# Side-chain replacements in a nanobody against a SnoaL-like domain-containing protein

The starting design was a nanobody of 117 residues, modelled against a SnoaL-like domain-containing protein, of which the sequence below may be a single domain. All structures and binding effects described here came from computation, and none was measured.

Target sequence: MSLYAKIKAAEDSRDVDAYLACLHDDFVFVRHQSGTEVTKAEWAPTVTAMMESSALEISKQRCLYENDDIMIEHQFMKFADGTSEAVLVVNHIKDGKIIRVETGATPIK

Starting nanobody: QVQLVESGGGLVQAGGSLRLSCAASGIKFSLNVPAWYRQDPGKQRALVARILHDGKTKYDDSVKGRFTISRDNAKNTVHLQMNSLKPEDTAVYYCNALDLREMYLYWGQGTQVTVSS

The two are predicted to dock like this:
Amino acid sequence: MSLYAKIKAAEDSRDVDAYLACLHDDFVFVRHQSGTEVTKAEWAPTVTAMMESSALEISKQRCLYENDDIMIEHQFMKFADGTSEAVLVVNHIKDGKIIRVETGATPIK
Amino acid sequence: QVQLVESGGGLVQAGGSLRLSCAASGIKFSLNVPAWYRQDPGKQRALVARILHDGKTKYDDSVKGRFTISRDNAKNTVHLQMNSLKPEDTAVYYCNALDLREMYLYWGQGTQVTVSS
């Protein structure tokens, strides 16, 4: 099972432990507006709250490319206020786990 | 600039009640995910109660039936009604909110709750 398939299965089932198991111990999430790095320890409670919430809707998620070093996905996110974004997600891979995430998001009018 | 401002903490006798309040600016509780956490000395912050976007609530088992989380979207406040307080409820209580768009947790400064026997 590809890393993309494992992550998608965890997200679809809202299985936080399965999702976190896909992350490298040195994982960071890069916030797209500030460039600030969020550690795995800080990201874990954030993703837990996101998976418990019905306010964020992800649709048309697809893997654009994957090899041993990188996995790229595109998706749409719909927020509780009814607005949406097209989101490009770049996952850097080390030792079969995601070590760094960078995103680009474009608002949809 | 997100700010979360907690109030309502203090000293109370066992069996008593307190009502914690959290007022937010720069983030809307109706569009995001507010919660109350507690922190014991030397421990990590632990979830006490969360109110989800659809209004459903989640509680730590130790407070079920005694604590009630509620949200006032018009005033942009979240509350924790704490009844039948016990000495083991003594902790610093934090309001937090998950900003779903920024994928970031904002925290208040915390308010001390002390329950004497």

Residues are numbered sequentially along each chain, without an antibody numbering scheme. The nanobody's CDR3 loop laid Leu98 and Leu105 along a target helix running through Pro45, Thr46, Ala49 and Met50. From the same loop, Leu100 met target Ala55, Met103 lay against target Trp43, Met50 and Met77, and Arg101 reached the target's acidic Asp81 and Glu85. In CDR2, Arg50 and Lys58 formed salt bridges with target Glu52, while Leu31 of CDR1 rested on the target loop at Ala80 and Asp81. Each step was made on the working design, the best one up to that point, and compared with it.

Step 1. Leu98→Met + Glu102→Leu, both in CDR3, ranked worse. Leu98 had rested on target Thr46, Ala49 and Met50, whereas Glu102 had only grazed target Arg31 and Gln33. The variant could not be placed reliably on the target, so its contacts are unknown. Either the altered shape at 98 or the lost charge at 102 could have been responsible, and neither replacement was kept.

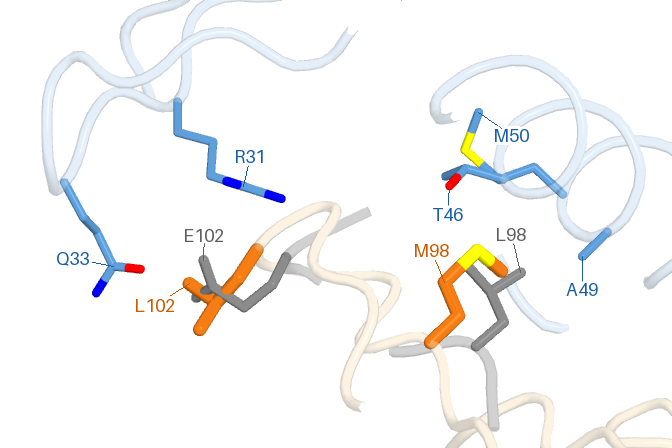
Leu98→Met + Glu102→Leu near target Arg31, Gln33, Thr46, Ala49 and Met50, with old side chains in gray, new ones in orange and target residues in blue. Each close-up shows one of several predicted models, with close polar atoms joined by dashes; the text counts only contacts that most of the models share.

Step 2. Leu52→His in CDR2 left the ranking essentially unchanged. Histidine retained leucine's contact with target Glu52 and added the neighboring Ser53, while the binder's Met103 picked up target Phe29. This position, facing polar residues at the end of the helix, apparently accepted a polar ring about as readily as an aliphatic chain. The working design retained leucine.

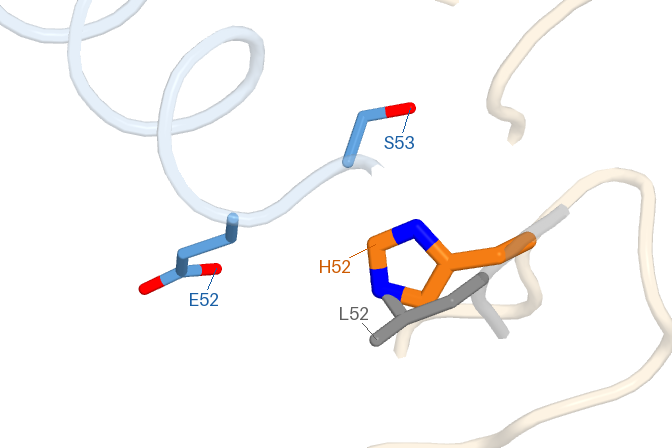
Leu52→His beside target Glu52 and Ser53.

Step 3. Arg101→Asn + Tyr104→Arg in CDR3 was predicted to destabilize the complex. Arg101 had lain against target Phe79, formed salt bridges with Asp81 and Glu85, and hydrogen-bonded to Thr83; the short, neutral asparagine held no lasting contact. Arg104 touched target Arg31, as tyrosine had, but brought like charges together. The binder's Leu31 also lost target Ala80. Both lost attraction and new repulsion were plausible costs, and the pair was discarded.

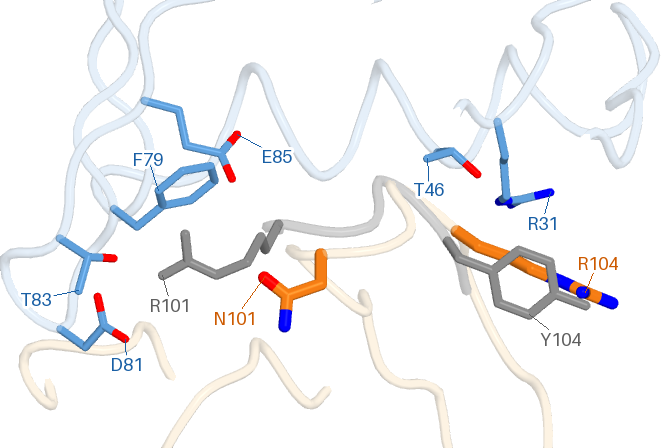
Arg101→Asn + Tyr104→Arg with target Arg31, Phe79, Asp81, Thr83 and Glu85.

Step 4. With Leu98→Gly alone, the design ranked far lower. Glycine removed the CDR3 side chain that had covered target Thr46, Ala49 and Met50, and no dependable binding arrangement emerged. The result suggested that the interface relied on nonpolar bulk against this face of the helix, although glycine may also have loosened the loop. Leucine stayed.

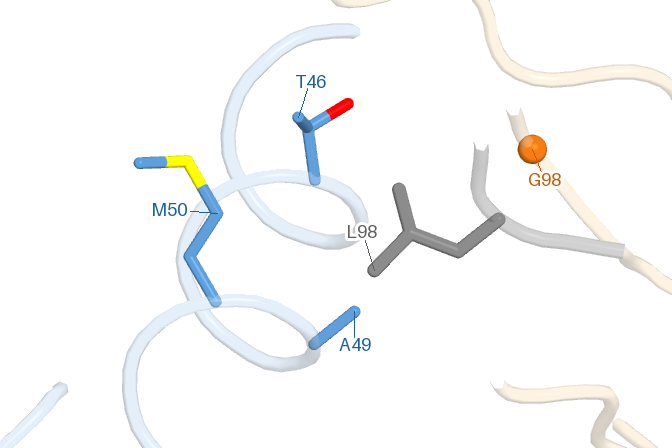
Leu98→Gly opposite target Thr46, Ala49 and Met50.

Step 5. Leu52→Phe + Arg101→Lys ranked level with the working design. In CDR2, phenylalanine extended the contact from target Glu52 to Ser53. In CDR3, lysine preserved the contact with target Phe79, the salt bridge to Asp81 and the hydrogen bond to Thr83, but gave up Glu85. A long, positive side chain thus reproduced most of arginine's role, though a small gain at one position could have masked a loss at the other. The pair was not adopted.

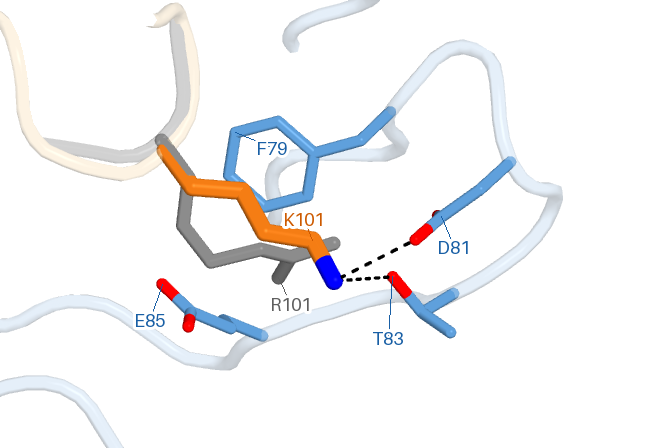
Arg101→Lys among target Phe79, Asp81, Thr83 and Glu85.

Step 6. The modelled interface deteriorated with Leu105→Tyr in CDR3. Leucine had covered target Pro45 and Thr46. Tyrosine stayed against Thr46 and hydrogen-bonded to both its side chain and its backbone, but left Pro45, and the binder's Leu98 lost target Met50. The new bonds probably failed to repay the lost nonpolar contact, since polar groups give up bonds to water when they pair. Tyrosine was dropped.

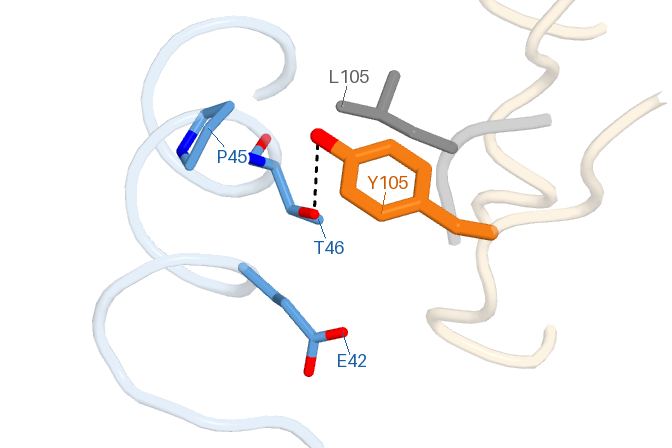
Leu105→Tyr near target Glu42, Pro45 and Thr46.

Step 7. Leu31→Tyr + Leu100→Phe ranked lower. In CDR1, tyrosine kept target Asp81 but lost Ala80. In CDR3, where leucine had met only target Ala55, phenylalanine also reached Met50, Ser53, Leu56 and Phe79. This wider contact did not make the pair favorable, but whether the ring at 100 fitted poorly or the tyrosine outweighed a benefit could not be determined. Neither was carried forward.

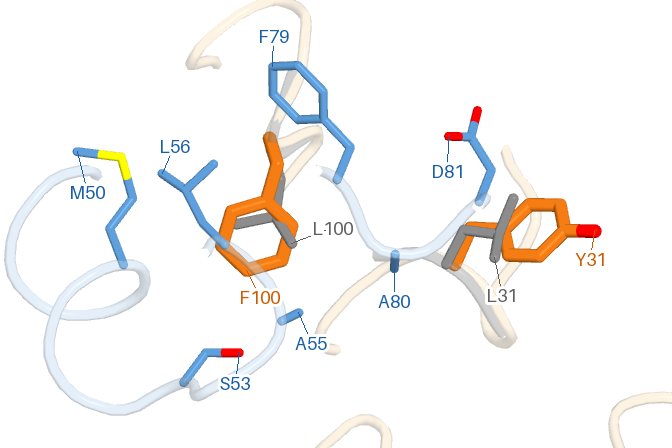
Leu31→Tyr + Leu100→Phe with target Met50, Ala55, Leu56, Phe79, Ala80 and Asp81.

Step 8. His53→Ile + Arg101→Ser was predicted to be very harmful. His53 of CDR2 had touched target Ala55 and Ala80, and Arg101 of CDR3 had engaged the target's acidic patch. The variant's position on the target was too uncertain to describe. Serine lacks arginine's reach and charge, which made it a reasonable suspect, but the loss of the histidine ring may have mattered too. The working design was unchanged.

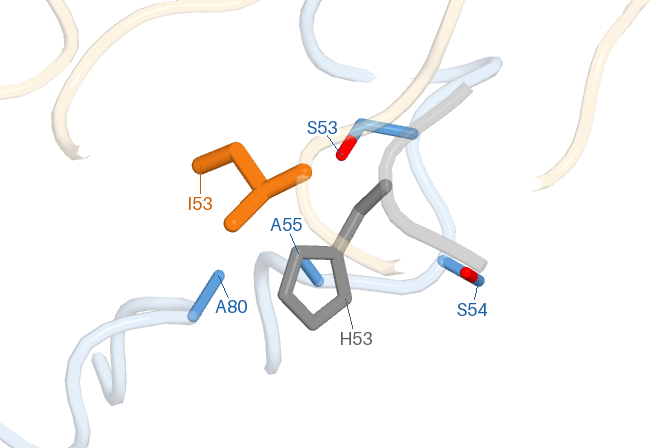
His53→Ile beside target Ser53, Ser54, Ala55 and Ala80.

Step 9. Leu100→Val in CDR3 ranked higher. Although smaller than leucine, valine kept target Ala55 and added Met50, Leu56 and Phe79. Its compact, branched side chain may have let the loop settle closer into this hydrophobic patch, where helix, loop and strand residues meet. As the only replacement in the step, it accounted for the gain, and it entered the working design.

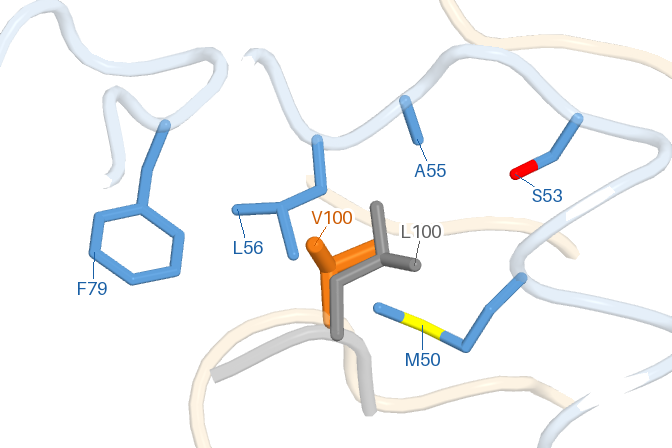
Leu100→Val among target Met50, Ala55, Leu56 and Phe79.

Step 10. Pro34→Gly + Leu52→Phe was predicted to stabilize the complex. Leu52 of CDR2 by now only brushed target Glu52 and Ser53, and the broader phenylalanine lay fully against them. Position 34 in CDR1 had no persistent target contact as either residue, so any effect there was presumably indirect, perhaps through backbone freedom. Phe52 had already appeared in the neutral pair of step 5, but neither replacement was tested alone, leaving the credit unassigned. Both were carried forward.

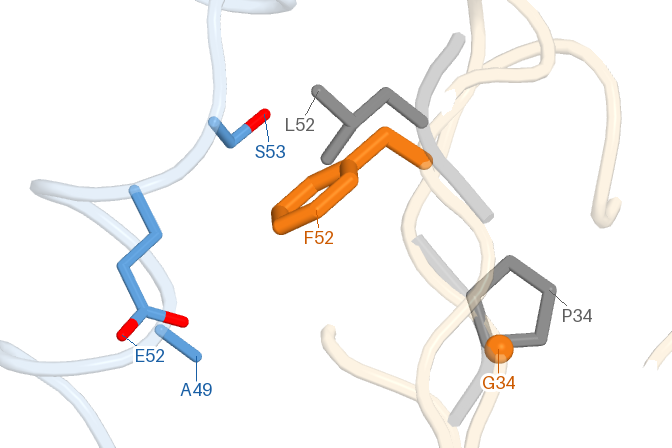
Pro34→Gly + Leu52→Phe with target Ala49, Glu52 and Ser53.

Step 11. Val33→Ile in CDR1 made no appreciable difference to the ranking. Valine had skimmed target Ser53, and the longer isoleucine reached Ala49 instead. Meanwhile the binder's Leu98 traded target Ala49 for Thr46. The extra carbon seemed to redistribute contact along the helix without improving it, and valine remained.

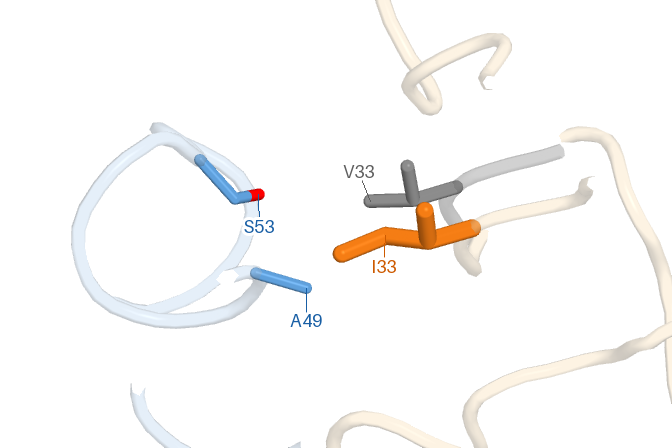
Val33→Ile near target Ala49 and Ser53.

Step 12. Tyr104→Phe in CDR3 was predicted to be harmless, though no better. Both rings lay against target Arg31. Because the two residues differ only by a hydroxyl group, that group evidently contributed little to the modelled interface. The working design kept tyrosine.

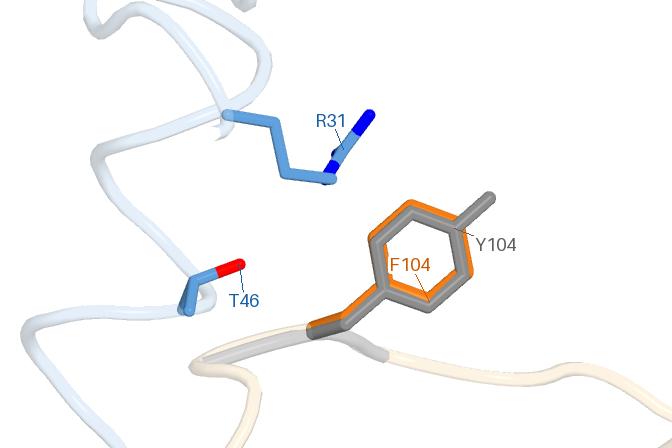
Tyr104→Phe with target Arg31 and Thr46.

Step 13. His53→Trp + Met103→Trp ranked far worse. In CDR2, Trp53 kept target Ala55 and Ala80, lost Ser54, and gained Ser53 and Leu56. In CDR3, Trp103 kept target Trp43 and Met50 but exchanged the strand residue Met77 for Thr46 on the helix. The binder's Val100 also lost target Ala55. One or both of the large, rigid rings may have disturbed a close fit, and the pair was rejected.

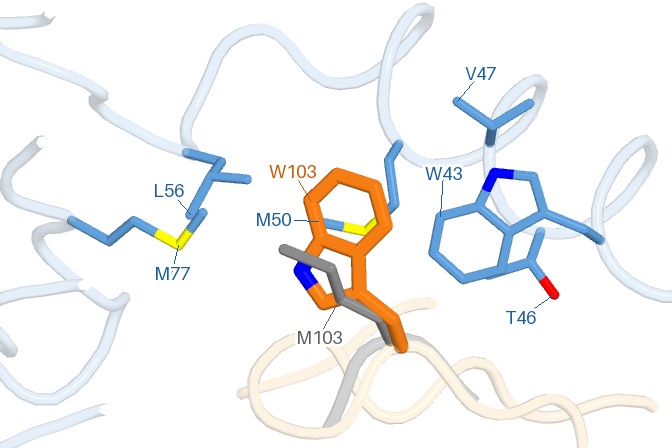
Met103→Trp among target Trp43, Thr46, Met50 and Met77.

Step 14. Leu105→His in CDR3 was predicted to be harmful. Like tyrosine in step 6, histidine touched and hydrogen-bonded to target Thr46 while giving up leucine's contact with Pro45. The salt bridge between the binder's Arg50 and target Glu52 also disappeared. The shared pattern suggested that covering the nonpolar proline mattered more than bonding to the threonine. Histidine was not kept.

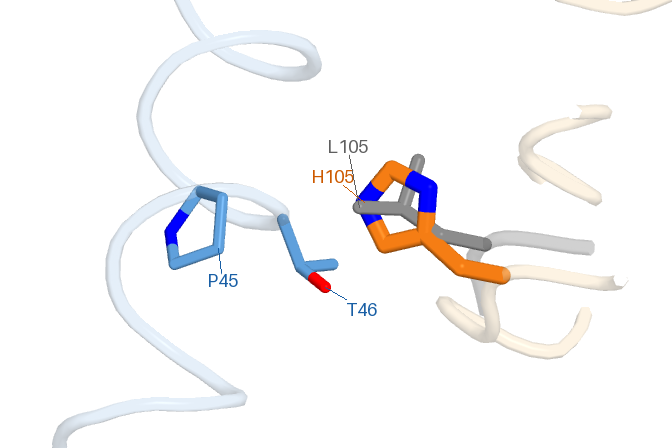
Leu105→His beside target Pro45 and Thr46.

Step 15. On Leu98→Ile in CDR3, the modelled interface deteriorated sharply. Leucine had been lying against target Ala49 and Met50, whereas isoleucine reached only Thr46. The two are equal in size and similarly hydrophobic, but isoleucine branches nearer the backbone. Taken with step 4, this implied that the site required a particular shape as well as bulk. Leucine was retained.

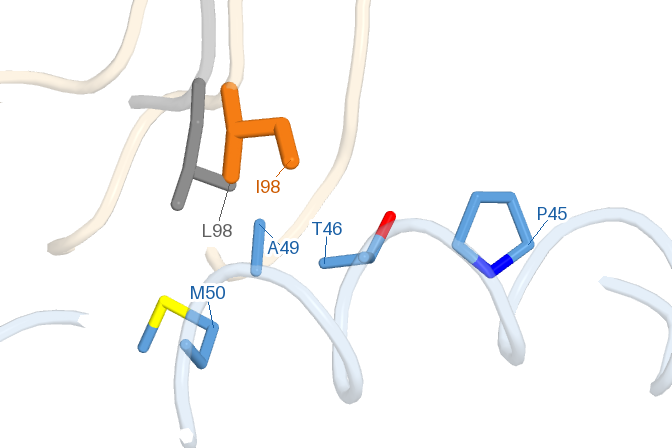
Leu98→Ile opposite target Pro45, Thr46, Ala49 and Met50.

Step 16. Leu105→Met in CDR3 ranked better. Methionine touched the same target residues as leucine, Pro45 and Thr46, so the contacts alone did not explain the gain. Its flexible, unbranched chain may have followed the helix surface more closely, while keeping the proline contact that tyrosine and histidine had lost. Met105 joined the working design.

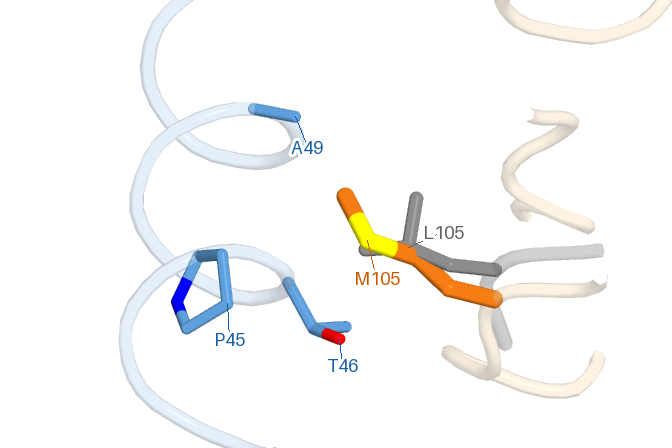
Leu105→Met with target Pro45, Thr46 and Ala49.

Step 17. Arg50→Val + Met105→Thr was predicted to destabilize the complex greatly. Arg50 of CDR2, by then without its salt bridge, had still leaned on target Ala49; valine made no sustained contact. In CDR3, threonine lost target Pro45 and only just reached Thr46. Both shorter side chains withdrew from the same helix, so their costs could not be separated. Neither was adopted.

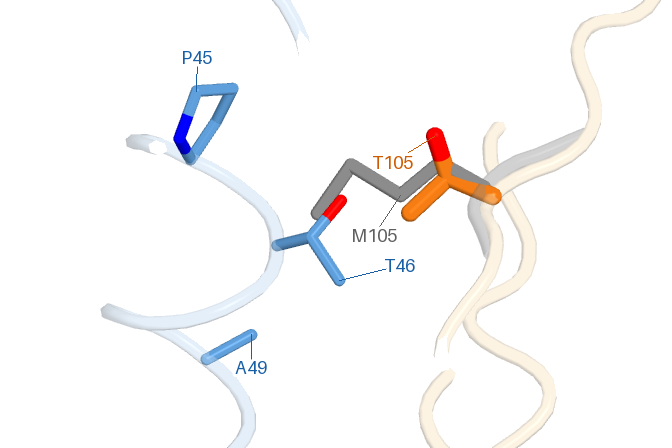
Met105→Thr near target Pro45, Thr46 and Ala49.

Step 18. The design bearing Leu31→Gly + Arg101→Ile ranked lower. In CDR1, glycine lost target Asp81 and kept only a faint contact with Ala80. In CDR3, isoleucine still met target Phe79 but could form neither the salt bridges to Asp81 and Glu85 nor the hydrogen bond to Thr83. The binder's Val100 also lost target Leu56. Either replacement could have contributed to the decline, and both were discarded.

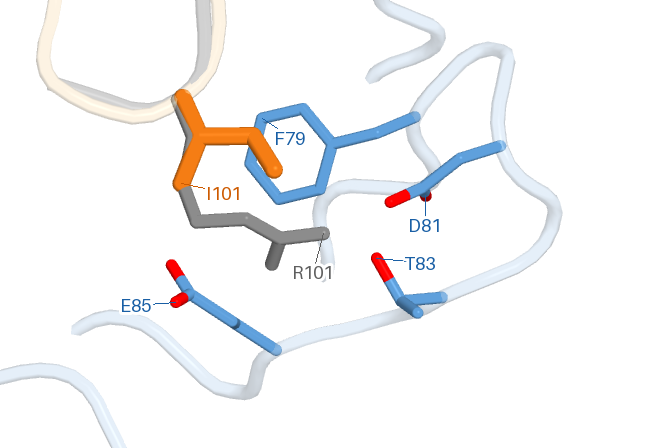
Arg101→Ile among target Phe79, Asp81, Thr83 and Glu85.

The best design overall was that of step 16, carrying Pro34→Gly + Leu52→Phe + Leu100→Val + Leu105→Met. It ranked far higher than the starting design, and its interface was predicted with confidence.

Final nanobody: QVQLVESGGGLVQAGGSLRLSCAASGIKFSLNVGAWYRQDPGKQRALVARIFHDGKTKYDDSVKGRFTISRDNAKNTVHLQMNSLKPEDTAVYYCNALDVREMYMYWGQGTQVTVSS

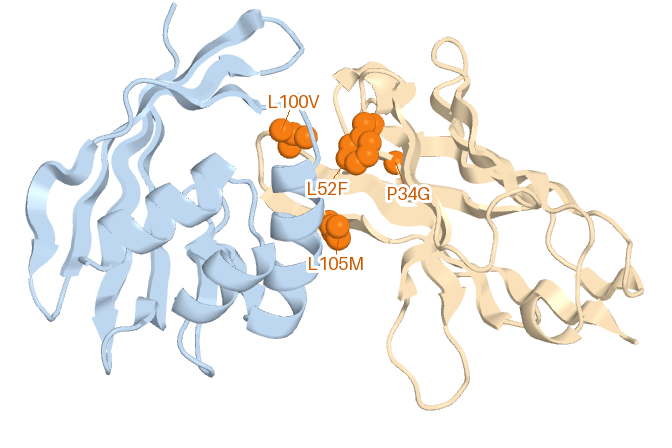
The whole final complex, with the target in pale blue, the binder in pale orange and the side chains that differ from the start as orange spheres.

For this target, the predictions favored closely fitted nonpolar side chains in CDR3. The clearest preferences were leucine at binder position 98, against target Ala49 and Met50; valine at 100, against target Met50, Ala55 and Leu56; and methionine at 105, across target Pro45 and Thr46. Met103 completed this surface against target Trp43, Met50 and Met77, although it was never varied alone.

Beside the hydrophobic surface, the predictions favored a long, positive side chain at binder position 101, facing target Asp81 and Glu85. Every variant without that charge ranked lower, though each carried a second replacement. Around the edge, the best design kept Leu31 and His53 near target Ala80, Arg50 on target Ala49, and Lys58 paired with target Glu52. Phe52 was favored in combination with Gly34, and either tyrosine or phenylalanine served at 104.

The predictions argued against glycine or isoleucine at binder position 98, and against polar rings at 105 that traded target Pro45 for hydrogen bonds. On the weaker evidence of paired replacements, they also disfavored tryptophans at 53 and 103, shorter side chains at 50 and 105, and a positive charge at 104 beside target Arg31.